Student: The target is an RNA polymerase sigma-70 factor from unclassified Bacteroidota, possibly just one domain of it: MDNIKDRTDIELCSLLENGRDDAFSEIYDRYWERLYIYVFSRTNSSDLAFEITQDVFVSLWQRRNEVVFHTSLSAYLYSCVRYKIIRHINKSKLREKYYRDFLSYTKPFVDNSNEEQINYNDINKLIELKVSELPKKCQKIFRMSRYNDLSIKEIAQKLNISHKTVENQLTIALKFLRKSLGELMFFLV

The starting design is a 63-residue minibinder: MSVEEILRKRMKKVRILSKGNIEEVKKAEKELFLLFPKATQGKITKEEFIESTLKVVIEVLKS

This is the structural model for those sequences.
């Protein structure tokens, strides 16, 4: 008996690309509740949380051959969720302004025929441009946390500094990036 | 109506009938997502997908 629950995310993505519906079902079980809670915490709407989470899984299946080429499965799913939240925000005139700001960051990297598809690499590149404006110590600590998936404890150990110093530097970085990126900040969490 | 459009219609009905109960929606939606890959791959017909997904919605209505 093939125990799909024992497969890594990487293995599941490979099986998904090959059309394995049991891999799709397992990914759903791993991520549905986390994605739902994330959308609910950001929008305070159960209807949006259901709708956006459902849309993400429809898209995951339809674009299953794209997941392998971009990022980790987790990063891909959260990027999809964040993009759909931003699109919802942009349906009002005020929210259209935030969407235009987002499009101005992505226009050089987005094909007009597929404008509703924004992959994690394009968003990550935009974030990287703003990260490069941070002081060098802040940048290093932020990159270790964001790109190397290191905990505060691991960063403190590797850099031989206190946990509090790491926390303070991450706080500085996030404060600057929130100010610089606005709604794109959803892609950092 | 495409397979995707049918799926979205069923999911919306599940949400309404479940009155937003998270566990009931999750359970029914998983059954719909077991059928959706099969329909898109041609392993079941569109008519079979319509019928099977309707049964999922009816089960939610009965609960």
């Amino acid at each position: 008996m093939d125990n799909i629950k024992d497969r890594t995310d990487i293995e599941l993505c490979s099986l998904l690309e090959n059309g394995r519906d049991d891999a799709f079902s397992e990914i759903y079980d791993r991520y549905w509740e986390r994605l739902y809670i994330y959308v609910f915490s950001r929008t305070n709407s159960s209807d949006l949380a259901f709708e956006i989470t459902q849309d993400v899984f429809v898209s995951l299946w339809q674009r299953r051959n794209e997941v392998v080429f971009h990022t980790s499965l987790s990063a891909y799913l959260y990027s999809c969720v964040r993009y759909k939240i931003i699109r919802h925000i942009n349906k009002s005139k005020l929210r259209e302004k935030y969407y235009r700001d987002f499009l101005s960051y992505t226009k050089p990297f987005v094909d007009n025929s597929n404008e509703e598809q924004i992959n994690y690499n394009d968003i990550n590149k935009l974030i990287e441009l703003k990260v490069s404006e941070l002081p060098k110590k802040c940048q290093k600590i932020f990159r270790m946390s964001r790109y190397n998936d290191l905990s505060i404890k691991e960063i403190a150990q590797k850099l031989n500094i206190s946990h509090k110093t790491v926390e303070n530097q991450l706080t500085i970085a996030l404060k600057f990036l929130r100010k610089s990126l606005g709604e794109l900040m959803f892609f950092l969490v | 109506m495409s397979v995707e459009e049918i799926l979205r219609k069923r999911m919306k009905k599940v949400r309404i009938l479940s009155k937003g109960n998270i566990e009931e929606v999750k359970k029914a939606e998983k059954e719909l997502f077991l059928l959706f890959p099969k329909a898109t791959q041609g392993k079941i017909t569109k008519e079979e997908f319509i019928e099977s997904t309707l049964k999922v919605v009816i089960e939610v209505l009965k609960s």

Where do they meet?

Tutor: On a largely helical face of the target. It presents the aromatics Phe24, Tyr28, Trp32, Tyr36, Phe50, Phe57 and Trp61, along with Val58, polar Gln54 and acids including Asp29, Glu33, Asp47 and Asp55. The binder lays its first and second helices against it. All the structures and binding changes we discuss are computed predictions, not observations.

Student: Would the p.Arg8Tyr mutant be a stronger or a weaker candidate for binding?

Tutor: Stronger, the prediction says. Arg8, on the binder's first helix, forms a salt bridge with the target's Asp55, whereas the tyrosine has no steady target contact in this model. The contacts do not explain the gain. This mutant becomes the incumbent, the best design so far, on which the next mutation is made.

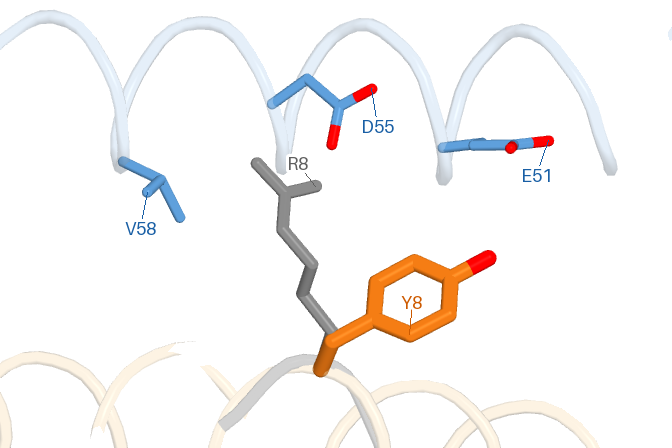
The p.Arg8Tyr site near the target's Glu51, Asp55 and Val58, with the old side chain gray, the new one orange and target residues blue. Only one of the repeated predictions is pictured each time, with dashes for its possible hydrogen bonds; the discussion ignores those that don't recur across predictions.

Student: Imagine the incumbent with only p.Glu29Trp added. How would its affinity compare?

Tutor: Higher predicted affinity. Glu29, on the binder's second helix, hydrogen-bonds to the target's Tyr28, Trp32 and Gln54. Tryptophan gives up those bonds and packs against Trp32, Phe50 and Gln54. A broad ring probably suits these aromatic surroundings better than a carboxylate, which is costly to shield from water. The binder's Tyr8 also settles against Gln54, while its Arg15 loses a hydrogen bond to that residue. The incumbent now carries Tyr8 and Trp29.

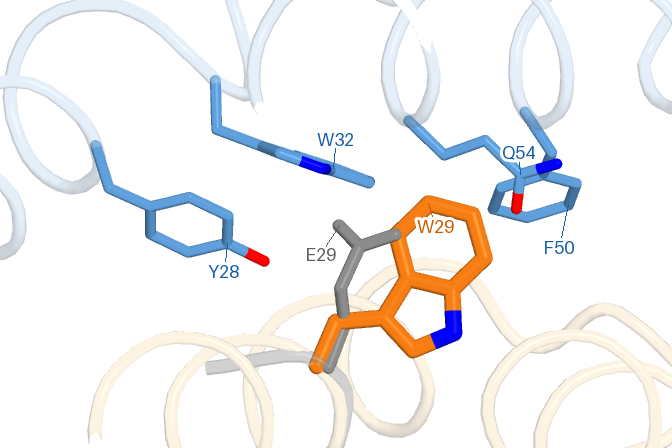
The p.Glu29Trp site with the target's Tyr28, Trp32, Phe50 and Gln54.

Student: Which binds more tightly, the p.Arg15His mutant or the incumbent?

Tutor: The incumbent, by a wide predicted margin. Its Arg15, on the first helix, lies against the target's Phe50 and forms a salt bridge with Asp47. Histidine touches both but, being shorter and mostly uncharged, makes no salt bridge, which is the likely cost. The binder's Tyr8 also stops packing on the target's Asp55.

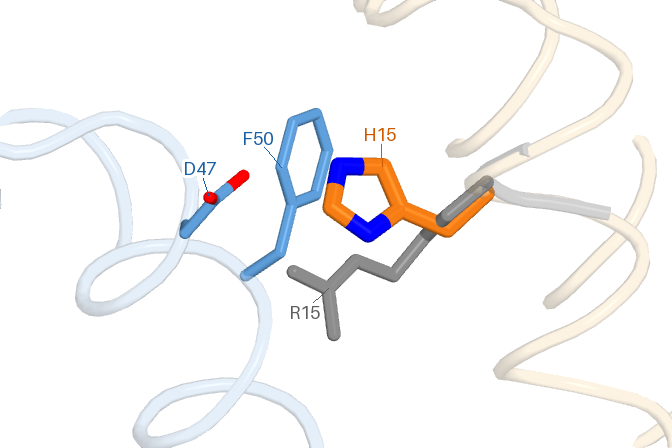
The p.Arg15His site with the target's Asp47 and Phe50.

Student: Is p.Phe33Met deleterious to binding?

Tutor: Yes, it is predicted to be. The binder's Phe33, on the second helix, nestles among the target's Phe24, Tyr28, Phe57 and Val58. Methionine keeps those neighbors, so I infer that a flexible chain fills the space less well than a rigid ring. Elsewhere, the binder's Leu34 gains packing on Ser25, and its Tyr8 loses packing on Asp55.

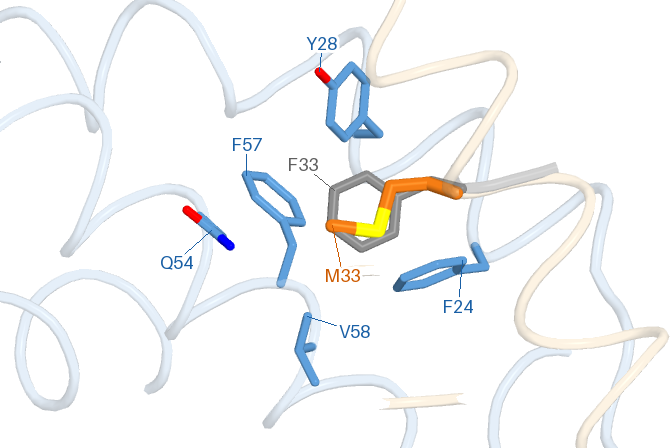
The p.Phe33Met site with the target's Phe24, Tyr28, Gln54, Phe57 and Val58.

Student: How does p.Asn21His affect affinity?

Tutor: Computed affinity decreases. Position 21 lies in the loop between the binder's first and second helices, and neither residue holds a steady contact with the target. Asparagine may suit the loop's shape better, but the contacts offer no explanation.

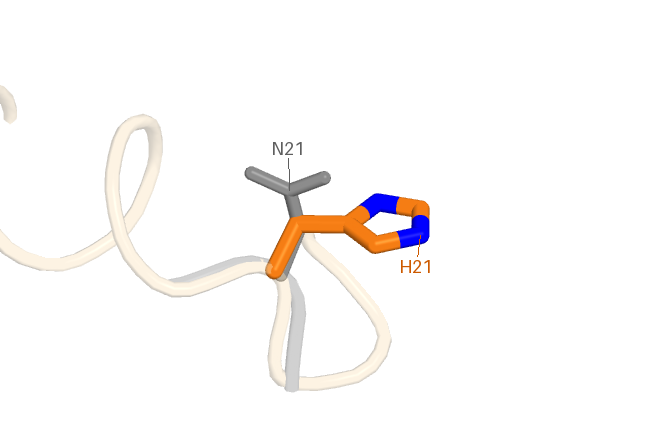
The p.Asn21His site, with no target residue close enough to draw.

Student: Would p.Ile22Val make a stronger or a weaker candidate?

Tutor: Neither; the two are predicted to be about equivalent. At the start of the binder's second helix, both side chains rest on the target's Trp32 and Tyr36. Valine is also branched and hydrophobic, and the missing carbon seems to matter little. The incumbent keeps Ile22.

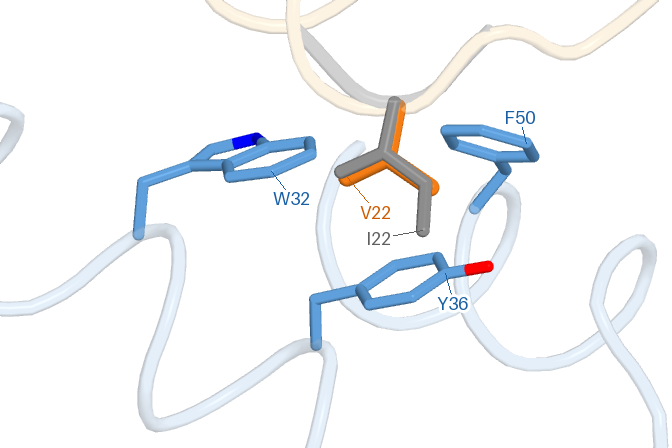
The p.Ile22Val site with the target's Trp32, Tyr36 and Phe50.

Student: Suppose the only difference from the incumbent is p.Arg15Met. What happens to affinity?

Tutor: It is expected to be much lower. Methionine preserves the packing on the target's Phe50 but has no charge to pair with Asp47. A long side chain alone apparently cannot stand in for arginine.

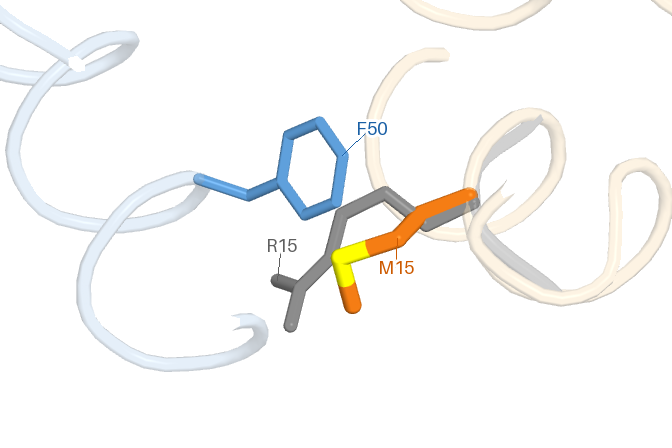
The p.Arg15Met site with the target's Phe50, the old binder laid onto the new pose.

Student: Compare p.Arg15Lys with the incumbent. Which binds more tightly?

Tutor: They look equivalent in the prediction. Lysine keeps both the packing on the target's Phe50 and the salt bridge with Asp47. That suggests the position needs a positive charge on a long stem, and either basic residue can supply it. Arg15 stays.

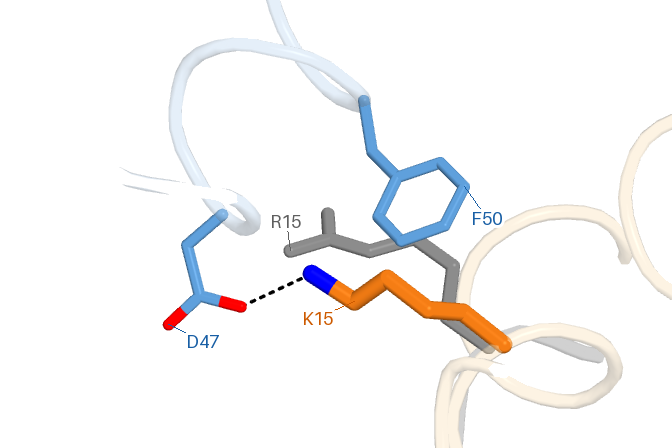
The p.Arg15Lys site with the target's Asp47 and Phe50.

Student: Does p.Lys30His harm binding?

Tutor: Yes, according to the model. Lys30, on the binder's second helix, packs against the target's Tyr28 and Asp29 and forms a salt bridge with the latter. Histidine stays on Tyr28 and hydrogen-bonds to Ser25 and Asp29, but these bonds seem a poor trade for the charge pair. The binder's Tyr8 also loses its packing on Asp55.

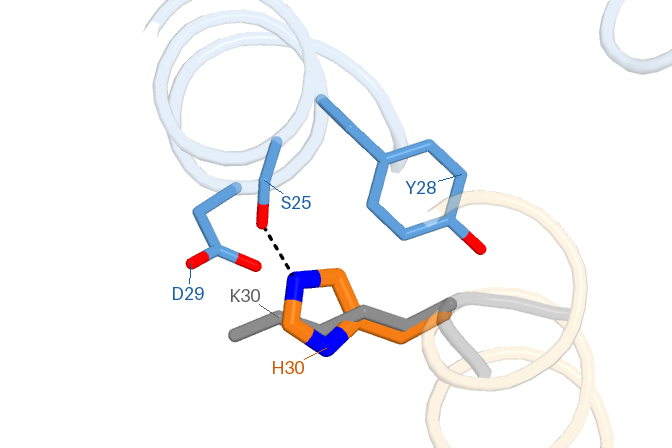
The p.Lys30His site with the target's Ser25, Tyr28 and Asp29.

Student: Evaluate the effect of p.Lys30Gln on affinity.

Tutor: Predicted affinity falls. Glutamine, polar but neutral, still lies on the target's Tyr28 and loses contact with Asp29, again pointing to the charge. The binder's Lys26 gains packing on Tyr28, while its Tyr8 loses packing on Asp55.

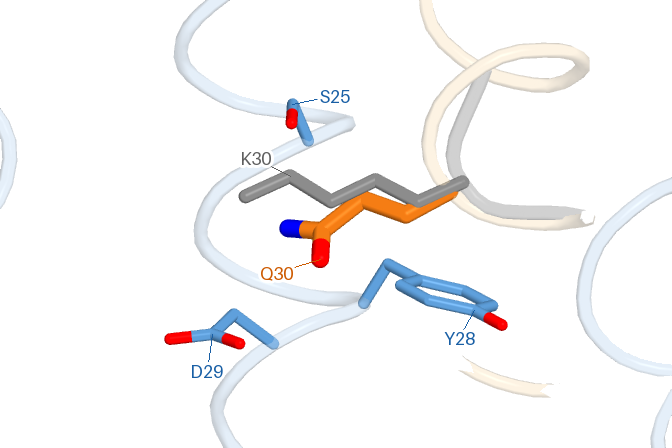
The p.Lys30Gln site with the target's Ser25, Tyr28 and Asp29.

Student: Is the p.Arg15Ile mutant a stronger or a weaker candidate?

Tutor: Weaker, as modelled. Isoleucine keeps the contact with the target's Phe50 and forfeits the salt bridge to Asp47. The penalty is smaller than with histidine or methionine, and the contacts do not say why. Still, every replacement lacking that bridge has lost ground.

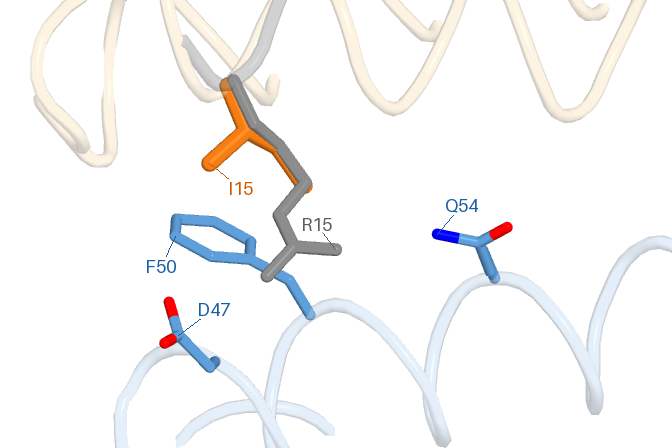
The p.Arg15Ile site with the target's Asp47, Phe50 and Gln54.

Student: Picture the incumbent with p.Leu34Ile. How would its affinity compare?

Tutor: Roughly unchanged, by prediction. Either residue, on the binder's second helix, only grazes the target's Ser25. Swapping hydrophobic isomers at the rim presumably alters little, and Leu34 remains.

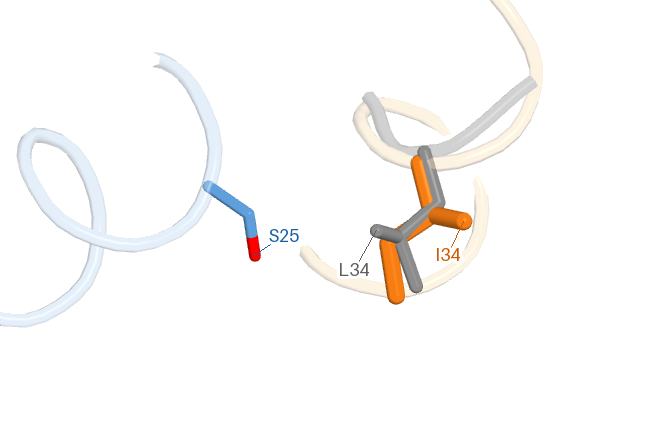
The p.Leu34Ile site with the target's Ser25.

Student: Between p.Lys30Tyr and the incumbent, which is the tighter binder?

Tutor: The incumbent is predicted to be. Tyrosine spreads across the target's Ser25, Tyr28 and Asp29 but cannot form a salt bridge. Touching more of the surface does not appear to make up for the missing charge.

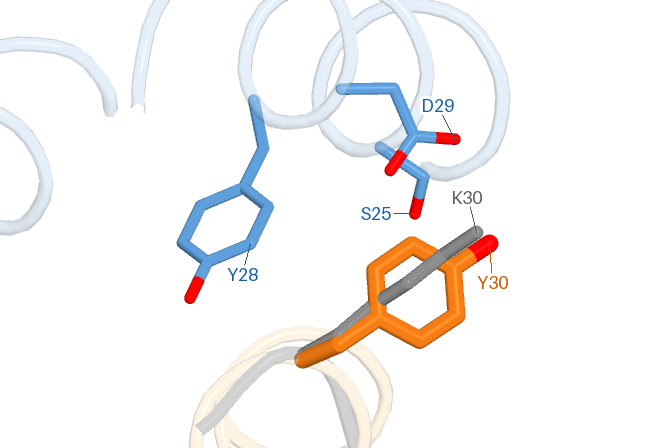
The p.Lys30Tyr site with the target's Ser25, Tyr28 and Asp29.

Student: Is p.Val25Tyr deleterious?

Tutor: Yes, severely so in the prediction. Val25, on the binder's second helix, sits against the target's Phe50. Tyrosine reaches Trp32 as well, but other contacts rearrange: the binder's Phe33 leaves Val58 and gains Gln54, its Arg15 packs on Asp47, and its Glu23 draws away from the like-charged Glu33. The ring may be too bulky for this spot, disturbing the fit around it.

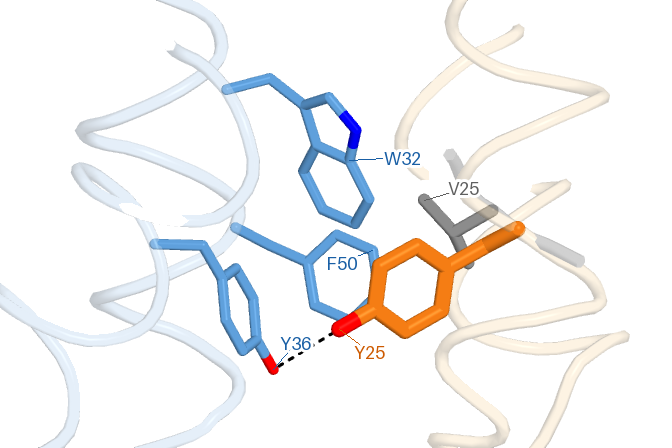
The p.Val25Tyr site with the target's Trp32, Tyr36 and Phe50.

Student: What does p.Gln41Trp do to affinity?

Tutor: Modelled affinity drops sharply. Gln41, at the far end of the binder's second helix, packs on the target's Trp61 and hydrogen-bonds to the backbone of Gly19, in a target loop. Tryptophan keeps the packing but loses the bond, and the pose shifts, with the binder's Lys38 now packing on Asp21. Both the lost bond and the added bulk could contribute.

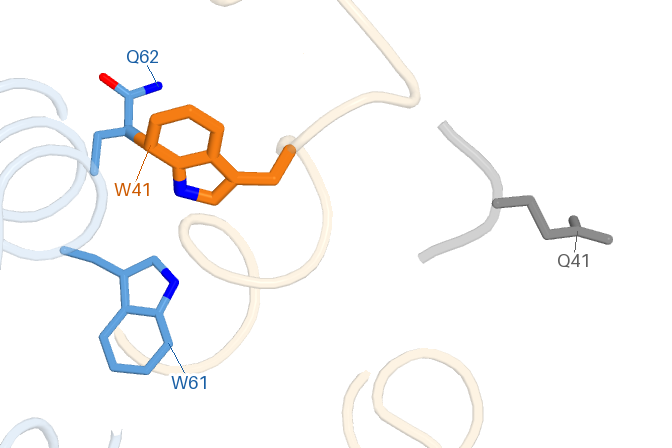
The p.Gln41Trp site with the target's Trp61 and Gln62, the old binder laid onto the new pose.

Student: Would p.Lys30Leu give a stronger or a weaker candidate?

Tutor: A far weaker one, the prediction suggests. Leucine packs on the target's Ser25 and Tyr28 and loses Asp29 altogether. Like the other replacements here it lacks the positive charge, and it also offers no polar group beside that acid, which may be why it fares worst among them.

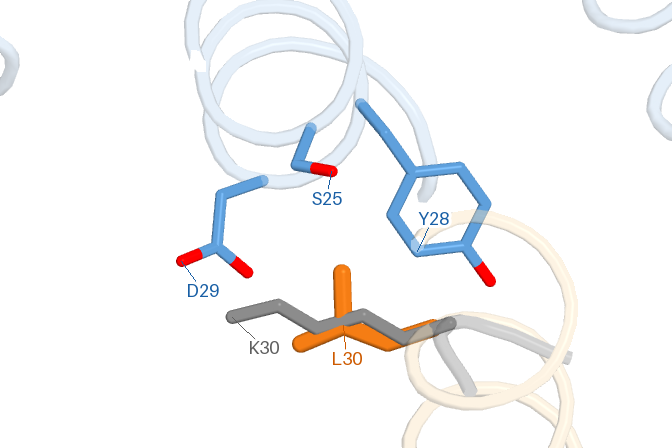
The p.Lys30Leu site with the target's Ser25, Tyr28 and Asp29.

Student: Imagine a version differing only by p.Gly20Val. How would its affinity compare?

Tutor: Much lower, as computed. Gly20, in the binder's loop, just brushes the target's Phe50. Valine packs against that ring, while the binder's Tyr8 loses packing on Asp55. Glycine can adopt backbone angles that valine cannot, so strain in the loop plausibly outweighs the new contact.

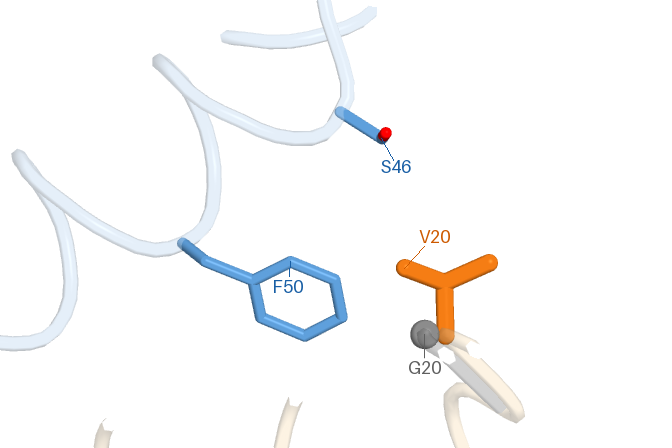
The p.Gly20Val site with the target's Ser46 and Phe50.

Student: Which binds more tightly, p.Ile22Tyr or the incumbent?

Tutor: The prediction favors the incumbent. Tyrosine keeps the target's Trp32 and Tyr36 and adds packing and a hydrogen bond with Glu33, while the binder's Glu23 moves clear of that acid. However, the binder's Lys26 loses a backbone hydrogen bond with Tyr28, and its Lys30 no longer packs on Asp29. Since valine is tolerated here, the larger ring may be nudging the helix out of place.

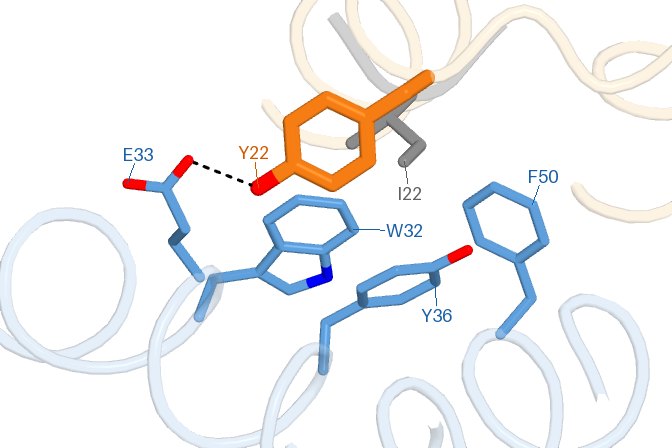
The p.Ile22Tyr site with the target's Trp32, Glu33, Tyr36 and Phe50.

Student: Which design is best overall?

Tutor: The p.Arg8Tyr/p.Glu29Trp mutant: MSVEEILYKRMKKVRILSKGNIEEVKKAWKELFLLFPKATQGKITKEEFIESTLKVVIEVLKS

It is predicted to bind far better than the start, and its interface is modelled with confidence. In this complex the binder's Tyr8 packs on the target's Gln54, Asp55 and Val58 and hydrogen-bonds to Asp55, contacts it lacked before Trp29 arrived.

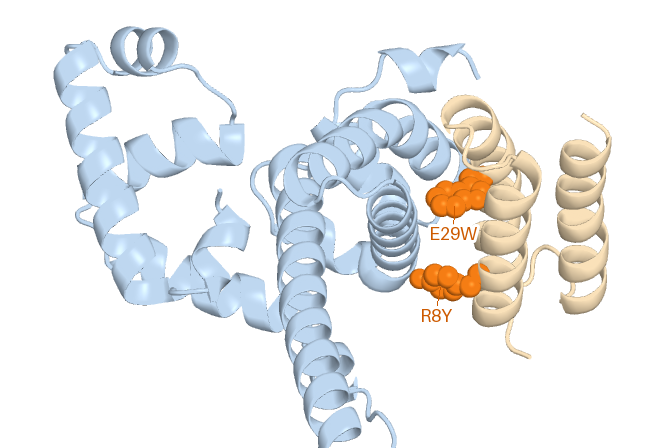
The whole final complex, target pale blue and binder pale orange, with side chains that differ from the start as orange spheres.

Student: So what does this target want from a binder?

Tutor: The predictions favor an aromatic core with charge pairs beside it. The binder's Trp29 covers the target's Trp32, Phe50 and Gln54, its Phe33 sits among Phe24, Tyr28, Phe57 and Val58, and tyrosine is preferred to arginine at its position 8. Binder position 15 wants arginine or lysine for the target's Asp47, and position 30 wants lysine for Asp29.

They also favor compact hydrophobic residues on the binder, isoleucine or valine at 22 and valine at 25, with Gly20 and Asn21 in the loop and Gln41 bonding to the target's backbone. Position 34 accepts leucine or isoleucine. Avoid removing the positive charge at 15 or 30, trading the ring at 33 for methionine, or adding bulk at 20, 22, 25 or 41, where predicted binding suffers even when new contacts appear.